Side chains at the interface of a minibinder for a Mycoplasmopsis pulmonis surface protein

The surface covered by the binder was a stretch of beta strands bordered by loops and a piece of helix, with nonpolar side chains lying among charged and polar ones. It belonged to the lipoprotein 17-related variable surface protein of Mycoplasmopsis pulmonis.

Target sequence: MSSNNEQGKVKTFLDKIVLVQLKEASKEKVRLPSKAQAIESADVTLLGENNAELMVPNGITLTIEHIRDANEKAADDAQGSLKVKVKLVKENDSQEKVVTLLGLKKTSTE

Starting binder, 77 residues: MSKKEELEAQRRQAMLAFRLLLRLYLQVRNSPLGREIMRKIREIRRLIRQGRYSEAYDRAAAAILTAMEEIKRMKAA

This is the structural model for those sequences.
Amino acid sequence: MSSNNEQGKVKTFLDKIVLVQLKEASKEKVRLPSKAQAIESADVTLLGENNAELMVPNGITLTIEHIRDANEKAADDAQGSLKVKVKLVKENDSQEKVVTLLGLKKTSTE
Amino acid sequence: MSKKEELEAQRRQAMLAFRLLLRLYLQVRNSPLGREIMRKIREIRRLIRQGRYSEAYDRAAAAILTAMEEIKRMKAA
Repeated sequence: MSSNNEQGKVKTFLDKIVLVQLKEASKEKVRLPSKAQAIESADVTLLGENNAELMVPNGITLTIEHIRDANEKAADDAQGSLKVKVKLVKENDSQEKVVTLLGLKKTSTE
Repeated sequence: MSKKEELEAQRRQAMLAFRLLLRLYLQVRNSPLGREIMRKIREIRRLIRQGRYSEAYDRAAAAILTAMEEIKRMKAA
């Protein structure tokens, strides 16, 4: 027997997020991923599998966190991408996962 | 989170990115980059079948960027 209350809504929304993309309005934060400044939730568009922007539901707080584990290669300067932690919080329900942030500066390759 | 749960989460994430890439591919399949993107799709599918989910996700994210840039170019033309 399962609960139908609010506890599943954060996980359900988190599970829809494929990746995040830096907004055009935040292009002054475009740097190589290895030199990226703090990227905030207002700087990104959330993308789902239907190529549509996902809107954070009312009552859920989105935070973008850097991955600090030195053994994890979060930055890919060749691709202009940075792995980030997407954290969603509503009341006592906190869920997170790692996704790719696209739209940072990439090295000239090719 | 157990290692099994972590692996299943990686698999789900790779499948999400793969499905997004497939949808974007339908928009660019007839463009000059269509064949290149299809080759990337086949590679990503192989990685998923091999259980290499983190690699599959990373390759899919890169291909999604390529496809989105091509869509933007096609709309600006």

The binder's first helix lay along target residues V18, K97 and the loop from E49 to N51, while its third helix covered target L19, L47, K83, T100 and L102. All structures and outcomes here were computed, not measured, with each change judged by how a prediction rated the interface. Each candidate was made from the current lead and compared with it, beginning with the starting design.

The first candidate combined A17S, Y57F and A61L. Binder A17 grazed target V18, A61 rested on T100, and Y57 lay against V99 and T100 while hydrogen bonding to the backbone of V18 and T100. Predicted binding was greatly reduced. The serine and leucine kept the old contacts, but the phenylalanine had no stable partner, and binder Q13 lost bonds to target V18 and K97. The missing tyrosine hydroxyl was a likely cause, though the bulk of leucine may have contributed.

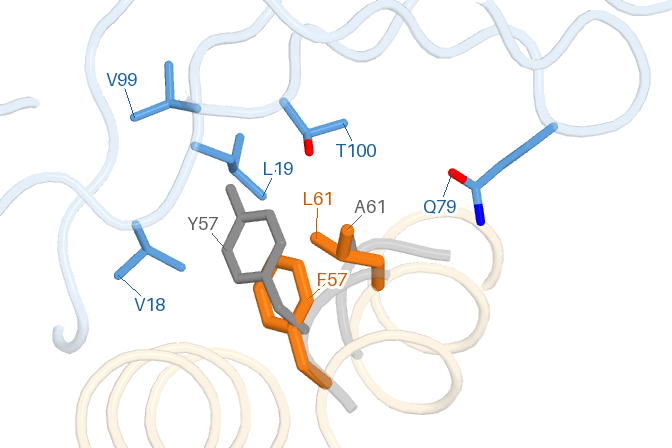
Y57F and A61L near target V18, V99 and T100, with old side chains gray, new ones orange and target residues blue. Each close-up shows one of several predicted models, with close polar atoms joined by dashes; the text counts only contacts that most of the models share.

Q13W, L24H and I64V came next. Binder Q13 had hydrogen bonded to target K97 and the backbone of I17 and V18, while L24 touched N51 and I64 touched L19. This candidate came out far behind, and the prediction could not place it reliably, so no contacts could explain the result.

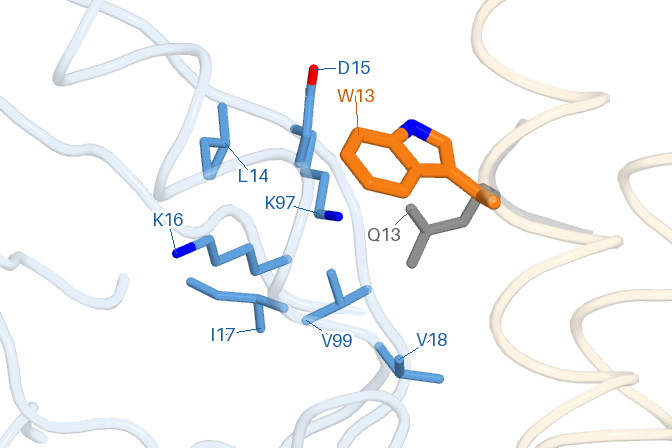
Q13W beside target I17, V18 and K97.

R19E and A62G altered an arginine salt-bridged to target E49 and an alanine just reaching target Q79. Computed binding went down. The new glutamate faced E49 with the same charge, suggesting repulsion, and glycine may also have loosened the third helix.

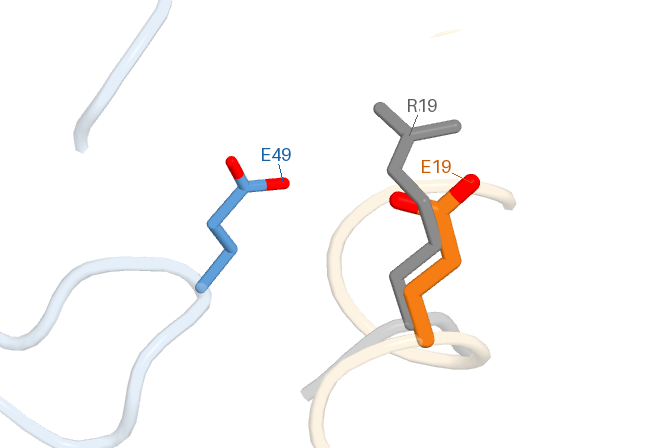
R19E opposite target E49.

Another candidate carried R12Y, Q13D and R23Q. Binder R12 had sat near the similarly charged target K11, Q13 had bonded to K97 and the target backbone, and R23 had leaned on and bonded to N50. It was predicted to bind more weakly. Yet the tyrosine met target D15 and bonded to its backbone, the aspartate formed a salt bridge with K97, and the glutamine still bonded to N50. These reasonable contacts left the decline unexplained.

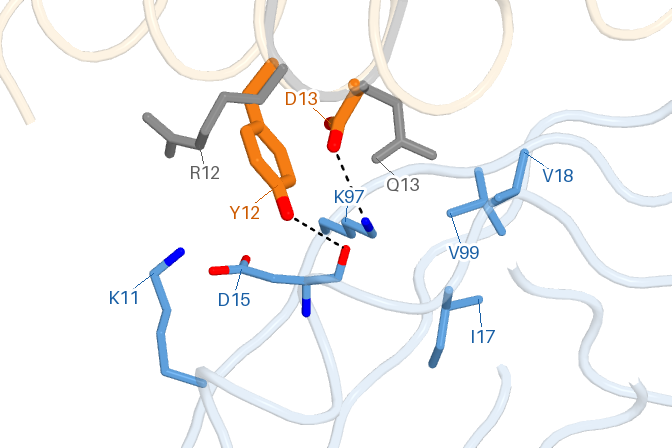
Q13D and R12Y near target K11, D15 and K97.

R12W and Y57N replaced the arginine near target K11 and the tyrosine bonded to the backbone of target V18 and T100. The pair came out behind in the prediction. Tryptophan found no lasting contact, and asparagine bonded only to T100, probably being too short to span the site as tyrosine had.

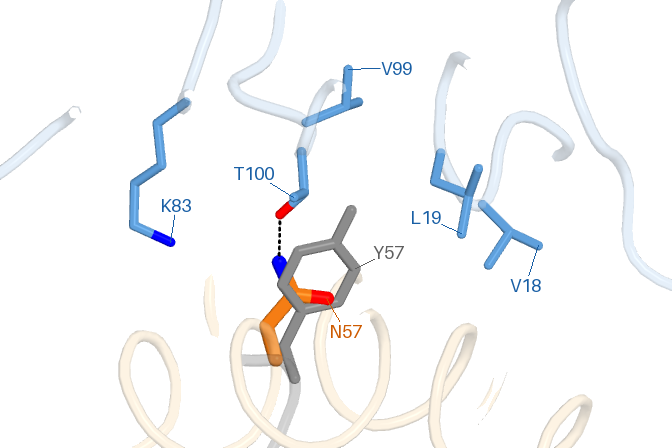
Y57N among target V18, V99 and T100.

With R23K, L24T and A62Y, the changes fell on residues that touched target N50, N51 and, faintly, Q79. Computed binding dropped sharply. Lysine and threonine hydrogen bonded to N50 and N51 but no longer nestled against them, and the tyrosine only skimmed Q79 and L102. Hydrogen bonds may have been a poor substitute for a close fit to this loop, although the large ring at binder position 62 was also suspect.

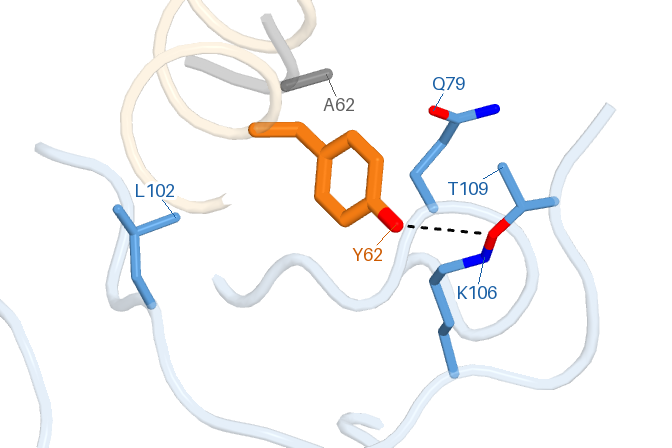
A62Y near target Q79, L102 and K106.

L16K, R23N and Y57T changed a leucine resting on target E49, the arginine at target N50 and the backbone-bonding tyrosine. Binding was predicted to be much weaker. The lysine stayed against E49 and bonded to the backbone of target D15, but neither asparagine nor threonine held on to the target. Shortening those side chains plausibly cost more than the new bond supplied.

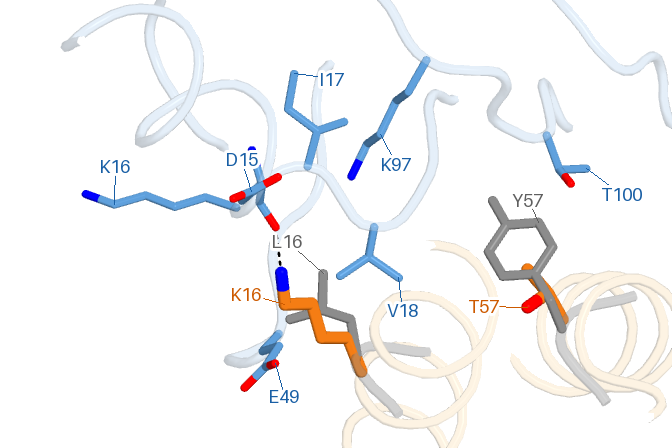
L16K and Y57T with target D15, V18, E49 and T100.

R12H, Q13D and L65S involved the arginine near target K11, the glutamine bonded to target K97 and nearby backbone, and a leucine on target L102. Predicted binding was improved, and this became the current lead. Histidine lay against target D15 and bonded to its backbone, aspartate paired with K97, serine still touched L102, and binder L16 gained contact with target V18. Better charge matching near the target's lysines was a plausible reason. The earlier Q13D candidate had made similar contacts and fallen behind, however, so the accompanying changes evidently mattered.

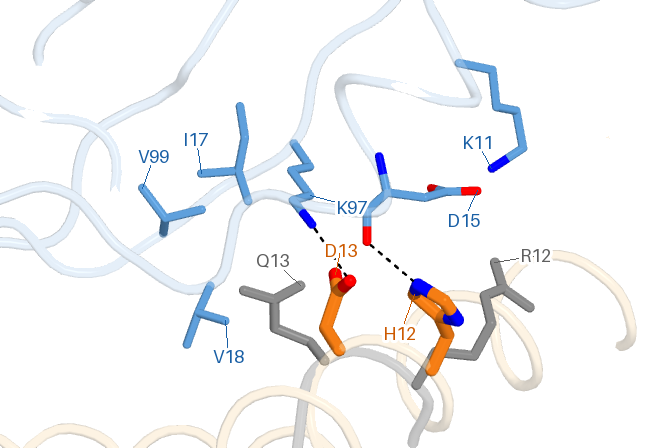
Q13D and R12H near target K11, D15 and K97.

On this new background came L20W, L24I and E69V. Binder L20 had fitted against target V18, E49 and N51, L24 had touched N51, and E69 had paired with K106. Computed binding fell. Tryptophan spread across target V18, L19 and L47 through N51, but the isoleucine and valine made no stable contact, and binder L16 and M68 lost contacts too. The large ring may have gained its footprint at its neighbours' expense.

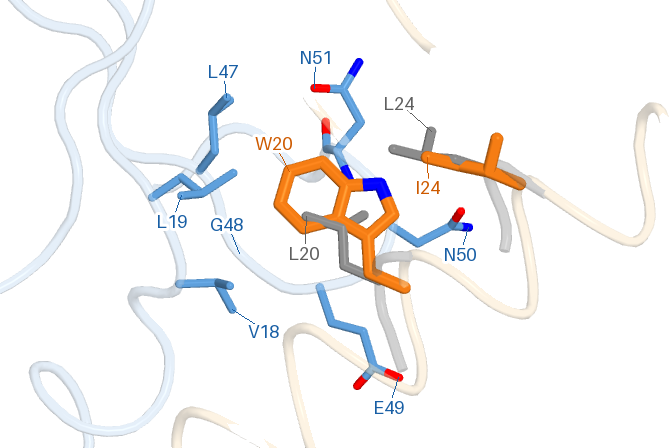
L20W and L24I along target V18, L19 and L47 through N51.

E43F changed a second-helix residue with no regular target partner, and S65K changed the serine on target L102. Predicted binding was essentially unchanged, and neither was kept. Phenylalanine stayed out of the interface and lysine still met L102, although binder E69 lost its salt bridge to target K106. Position 65 appeared tolerant of quite different side chains.

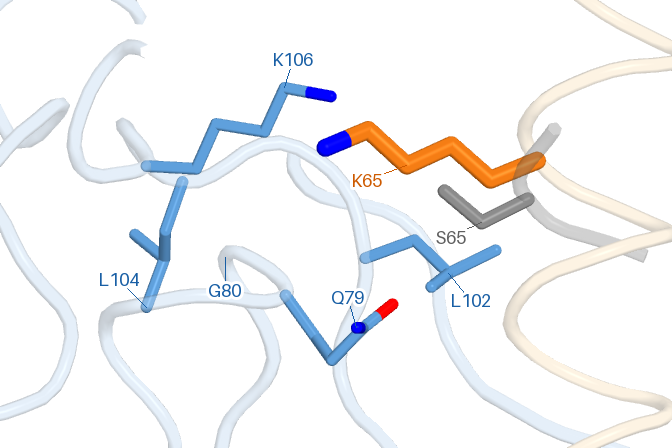
S65K beside target L102 and K106.

R23K, Y57V and A62L were tried together. In the current lead, R23 touched target N50 and bonded to the E49 backbone, Y57 bonded to the V18 and T100 backbone, and A62 rested on Q79. The candidate came out far behind in the prediction. Lysine paired with E49 and bonded to N50, and leucine kept Q79, but valine lost hold of the target. Removal of the tyrosine again seemed the likeliest cause.

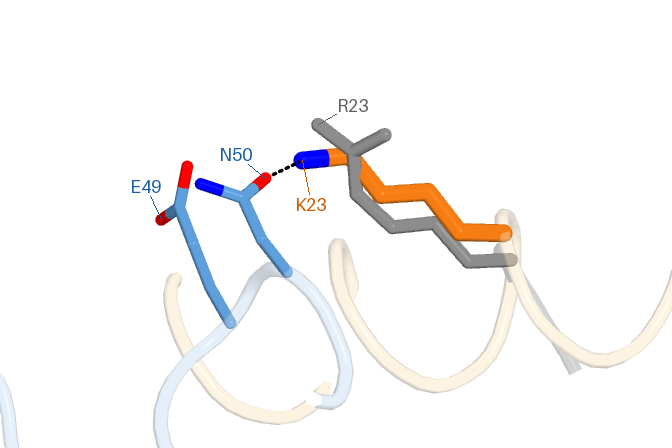
R23K beside target E49 and N50.

A61V and M68R changed third-helix residues that lay on target T100 and L47, respectively. This candidate was predicted to bind more tightly and became the current lead. Valine reached target L19 and L102 as well as T100, apparently filling spare room in a largely nonpolar patch. Arginine preserved the L47 contact and added a hydrogen bond to target N51, as its long stem and polar tip allowed. Either change, or both, could have supplied the gain.

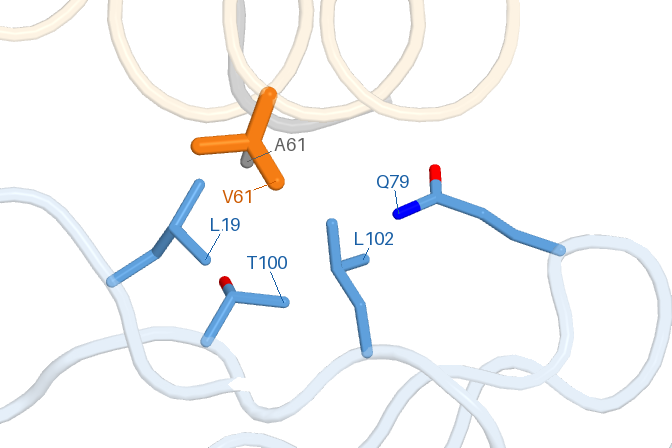
A61V among target L19, T100 and L102.

R19H, V61L and I64V then altered the arginine paired with target E49, the newly placed valine and the isoleucine on target L19. Computed binding went down steeply, with no dependable binding geometry to inspect. Leucine at binder position 61 had now appeared in two large losses, hinting at a size limit without establishing one.

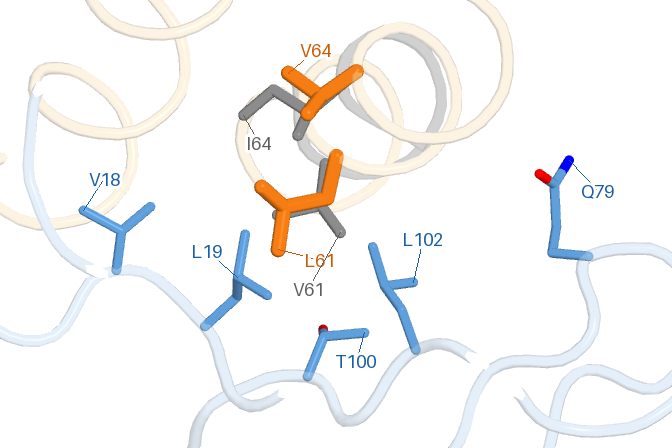
V61L and I64V near target L19, T100 and L102.

Before the changes D13K, L16Y and D58E, binder D13 paired with target K97, L16 touched target K16, V18 and E49, and D58 paired with target K83. Predicted binding was reduced. Glutamate maintained the K83 bridge, but the lysine bonded to the backbone of target V98 instead of meeting K97, and tyrosine gave up V18. Binder H12 also lost its bond to target D15. The charge reversal was a likely contributor.

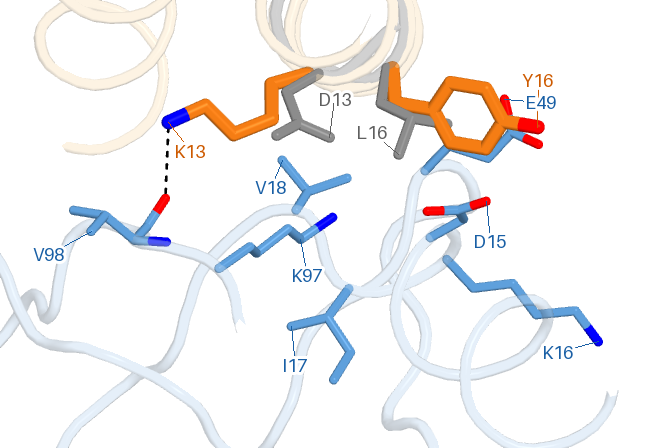
L16Y and D13K with target K16, V18, E49, K97 and V98.

R19Y and R23Q replaced the arginines that held target E49 and N50. Weaker binding was predicted. Both new side chains only brushed the loop, suggesting that the arginines' reach and charge had suited its acidic and polar groups.

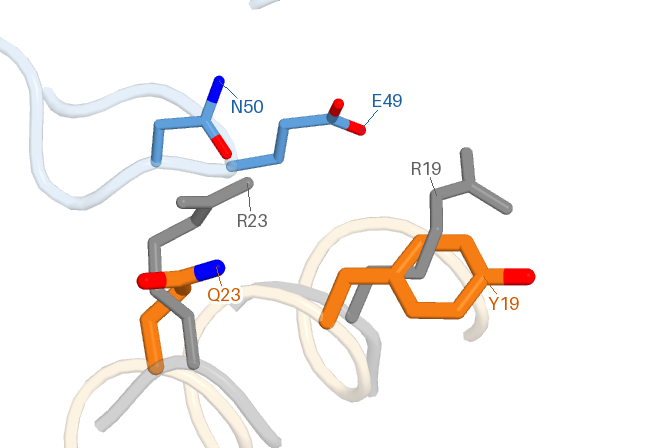
R23Q and R19Y facing target E49 and N50.

R19L, L24F and R68N affected the salt bridge to target E49, the leucine on target N51 and the arginine spanning target L47 and N51. The candidate came out behind in the prediction. Leucine touched E49 without pairing with its charge, phenylalanine stayed on N51, and asparagine merely grazed target Q21. Binder R23 also lost its bond to target N50, so a weakened polar grip on the loop was a reasonable explanation.

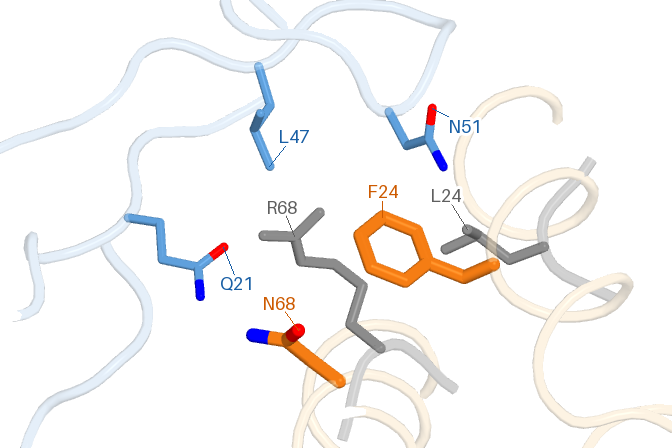
R68N and L24F near target Q21, L47 and N51.

V61S, R68Y and E69M changed the valine against target L19, T100 and L102, the arginine at L47 and N51, and the glutamate paired with K106. Predicted binding was heavily reduced. Serine scarcely reached the valine's partners, methionine lost the salt bridge, and tyrosine lay against target Q21, L47 and E53, bonding to the last. The binder shifted, and its R19 parted from target E49. An underfilled nonpolar patch and lost charge pairs probably outweighed the new contacts.

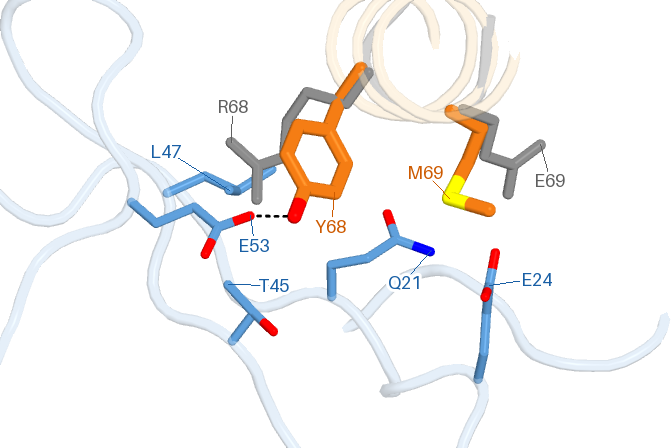
R68Y and E69M near target Q21, L47 and E53, with the old binder laid onto the new pose.

R23K and A62Q changed the arginine resting on and bonded to target N50 and the alanine at the edge of target Q79. Computed binding held about level, and the current lead stayed. Lysine retained the hydrogen bond, and glutamine settled against Q79. Unless these changes offset each other, the earlier large losses involving R23K probably came from its companions.

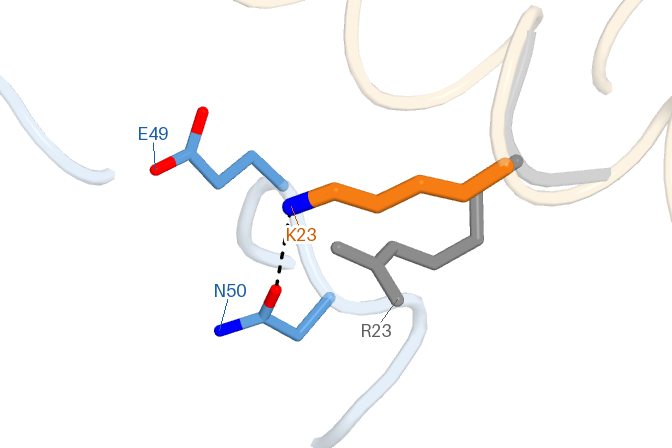
R23K with target E49 and N50.

D13Y, L20I and R23Q replaced the aspartate paired with target K97, the leucine against V18, E49 and N51, and the arginine at N50. This candidate was predicted to bind far more weakly. Its position on the target was too uncertain for contacts to be read or a single change to be blamed.

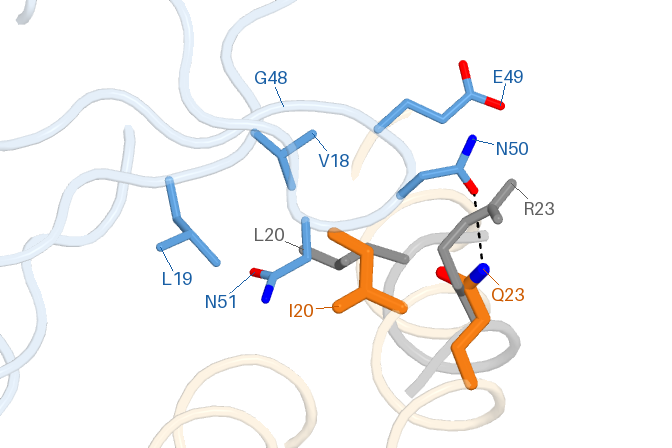
L20I and R23Q near target V18, E49, N50 and N51.

The best design overall carried R12H, Q13D, A61V, L65S and M68R. It was predicted to bind more tightly than the start, with a confidently modelled interface.

Final sequence: MSKKEELEAQRHDAMLAFRLLLRLYLQVRNSPLGREIMRKIREIRRLIRQGRYSEAYDRAVAAISTAREEIKRMKAA

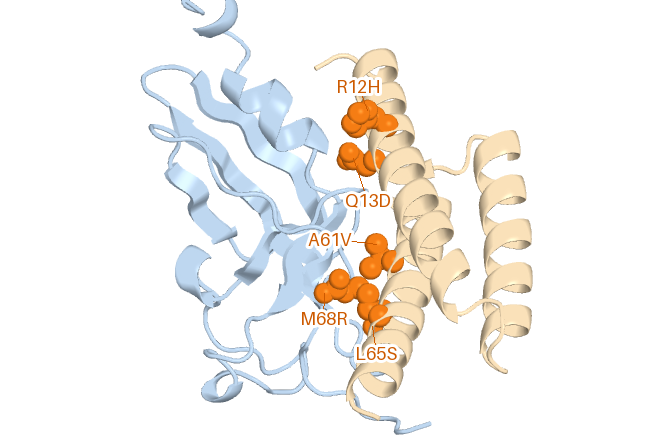
The final complex, with the target pale blue, the binder pale orange and side chains differing from the start as orange spheres.

On the binder's third helix, the predictions favored tyrosine at 57, able to reach the backbone of target V18 and T100, and every candidate lacking it fell behind. They also favored a compact nonpolar residue at 61, with valine fitting among target L19, T100 and L102, isoleucine at 64 against L19, and a long side chain at 68, where arginine served both L47 and N51. Binder D58, E69 and K72 supplied opposite charges to target K83, K106 and E24, while position 65 seemed permissive.

On the first helix, the favored pattern was histidine at 12 against target D15, aspartate at 13 for K97, arginine at 19 for E49, and arginine or lysine at 23 for N50. Leucines at 16, 20 and 24 covered target V18 and the neighbouring loop. Because changes always came in groups, these individual preferences remained inferences. Taken together, the predictions argued against reversing the charges at 13 and 19, shortening 23 or 57, placing leucine or serine at 61, and swapping the first helix's interface leucines for aromatic rings, even when a ring touched more of the target.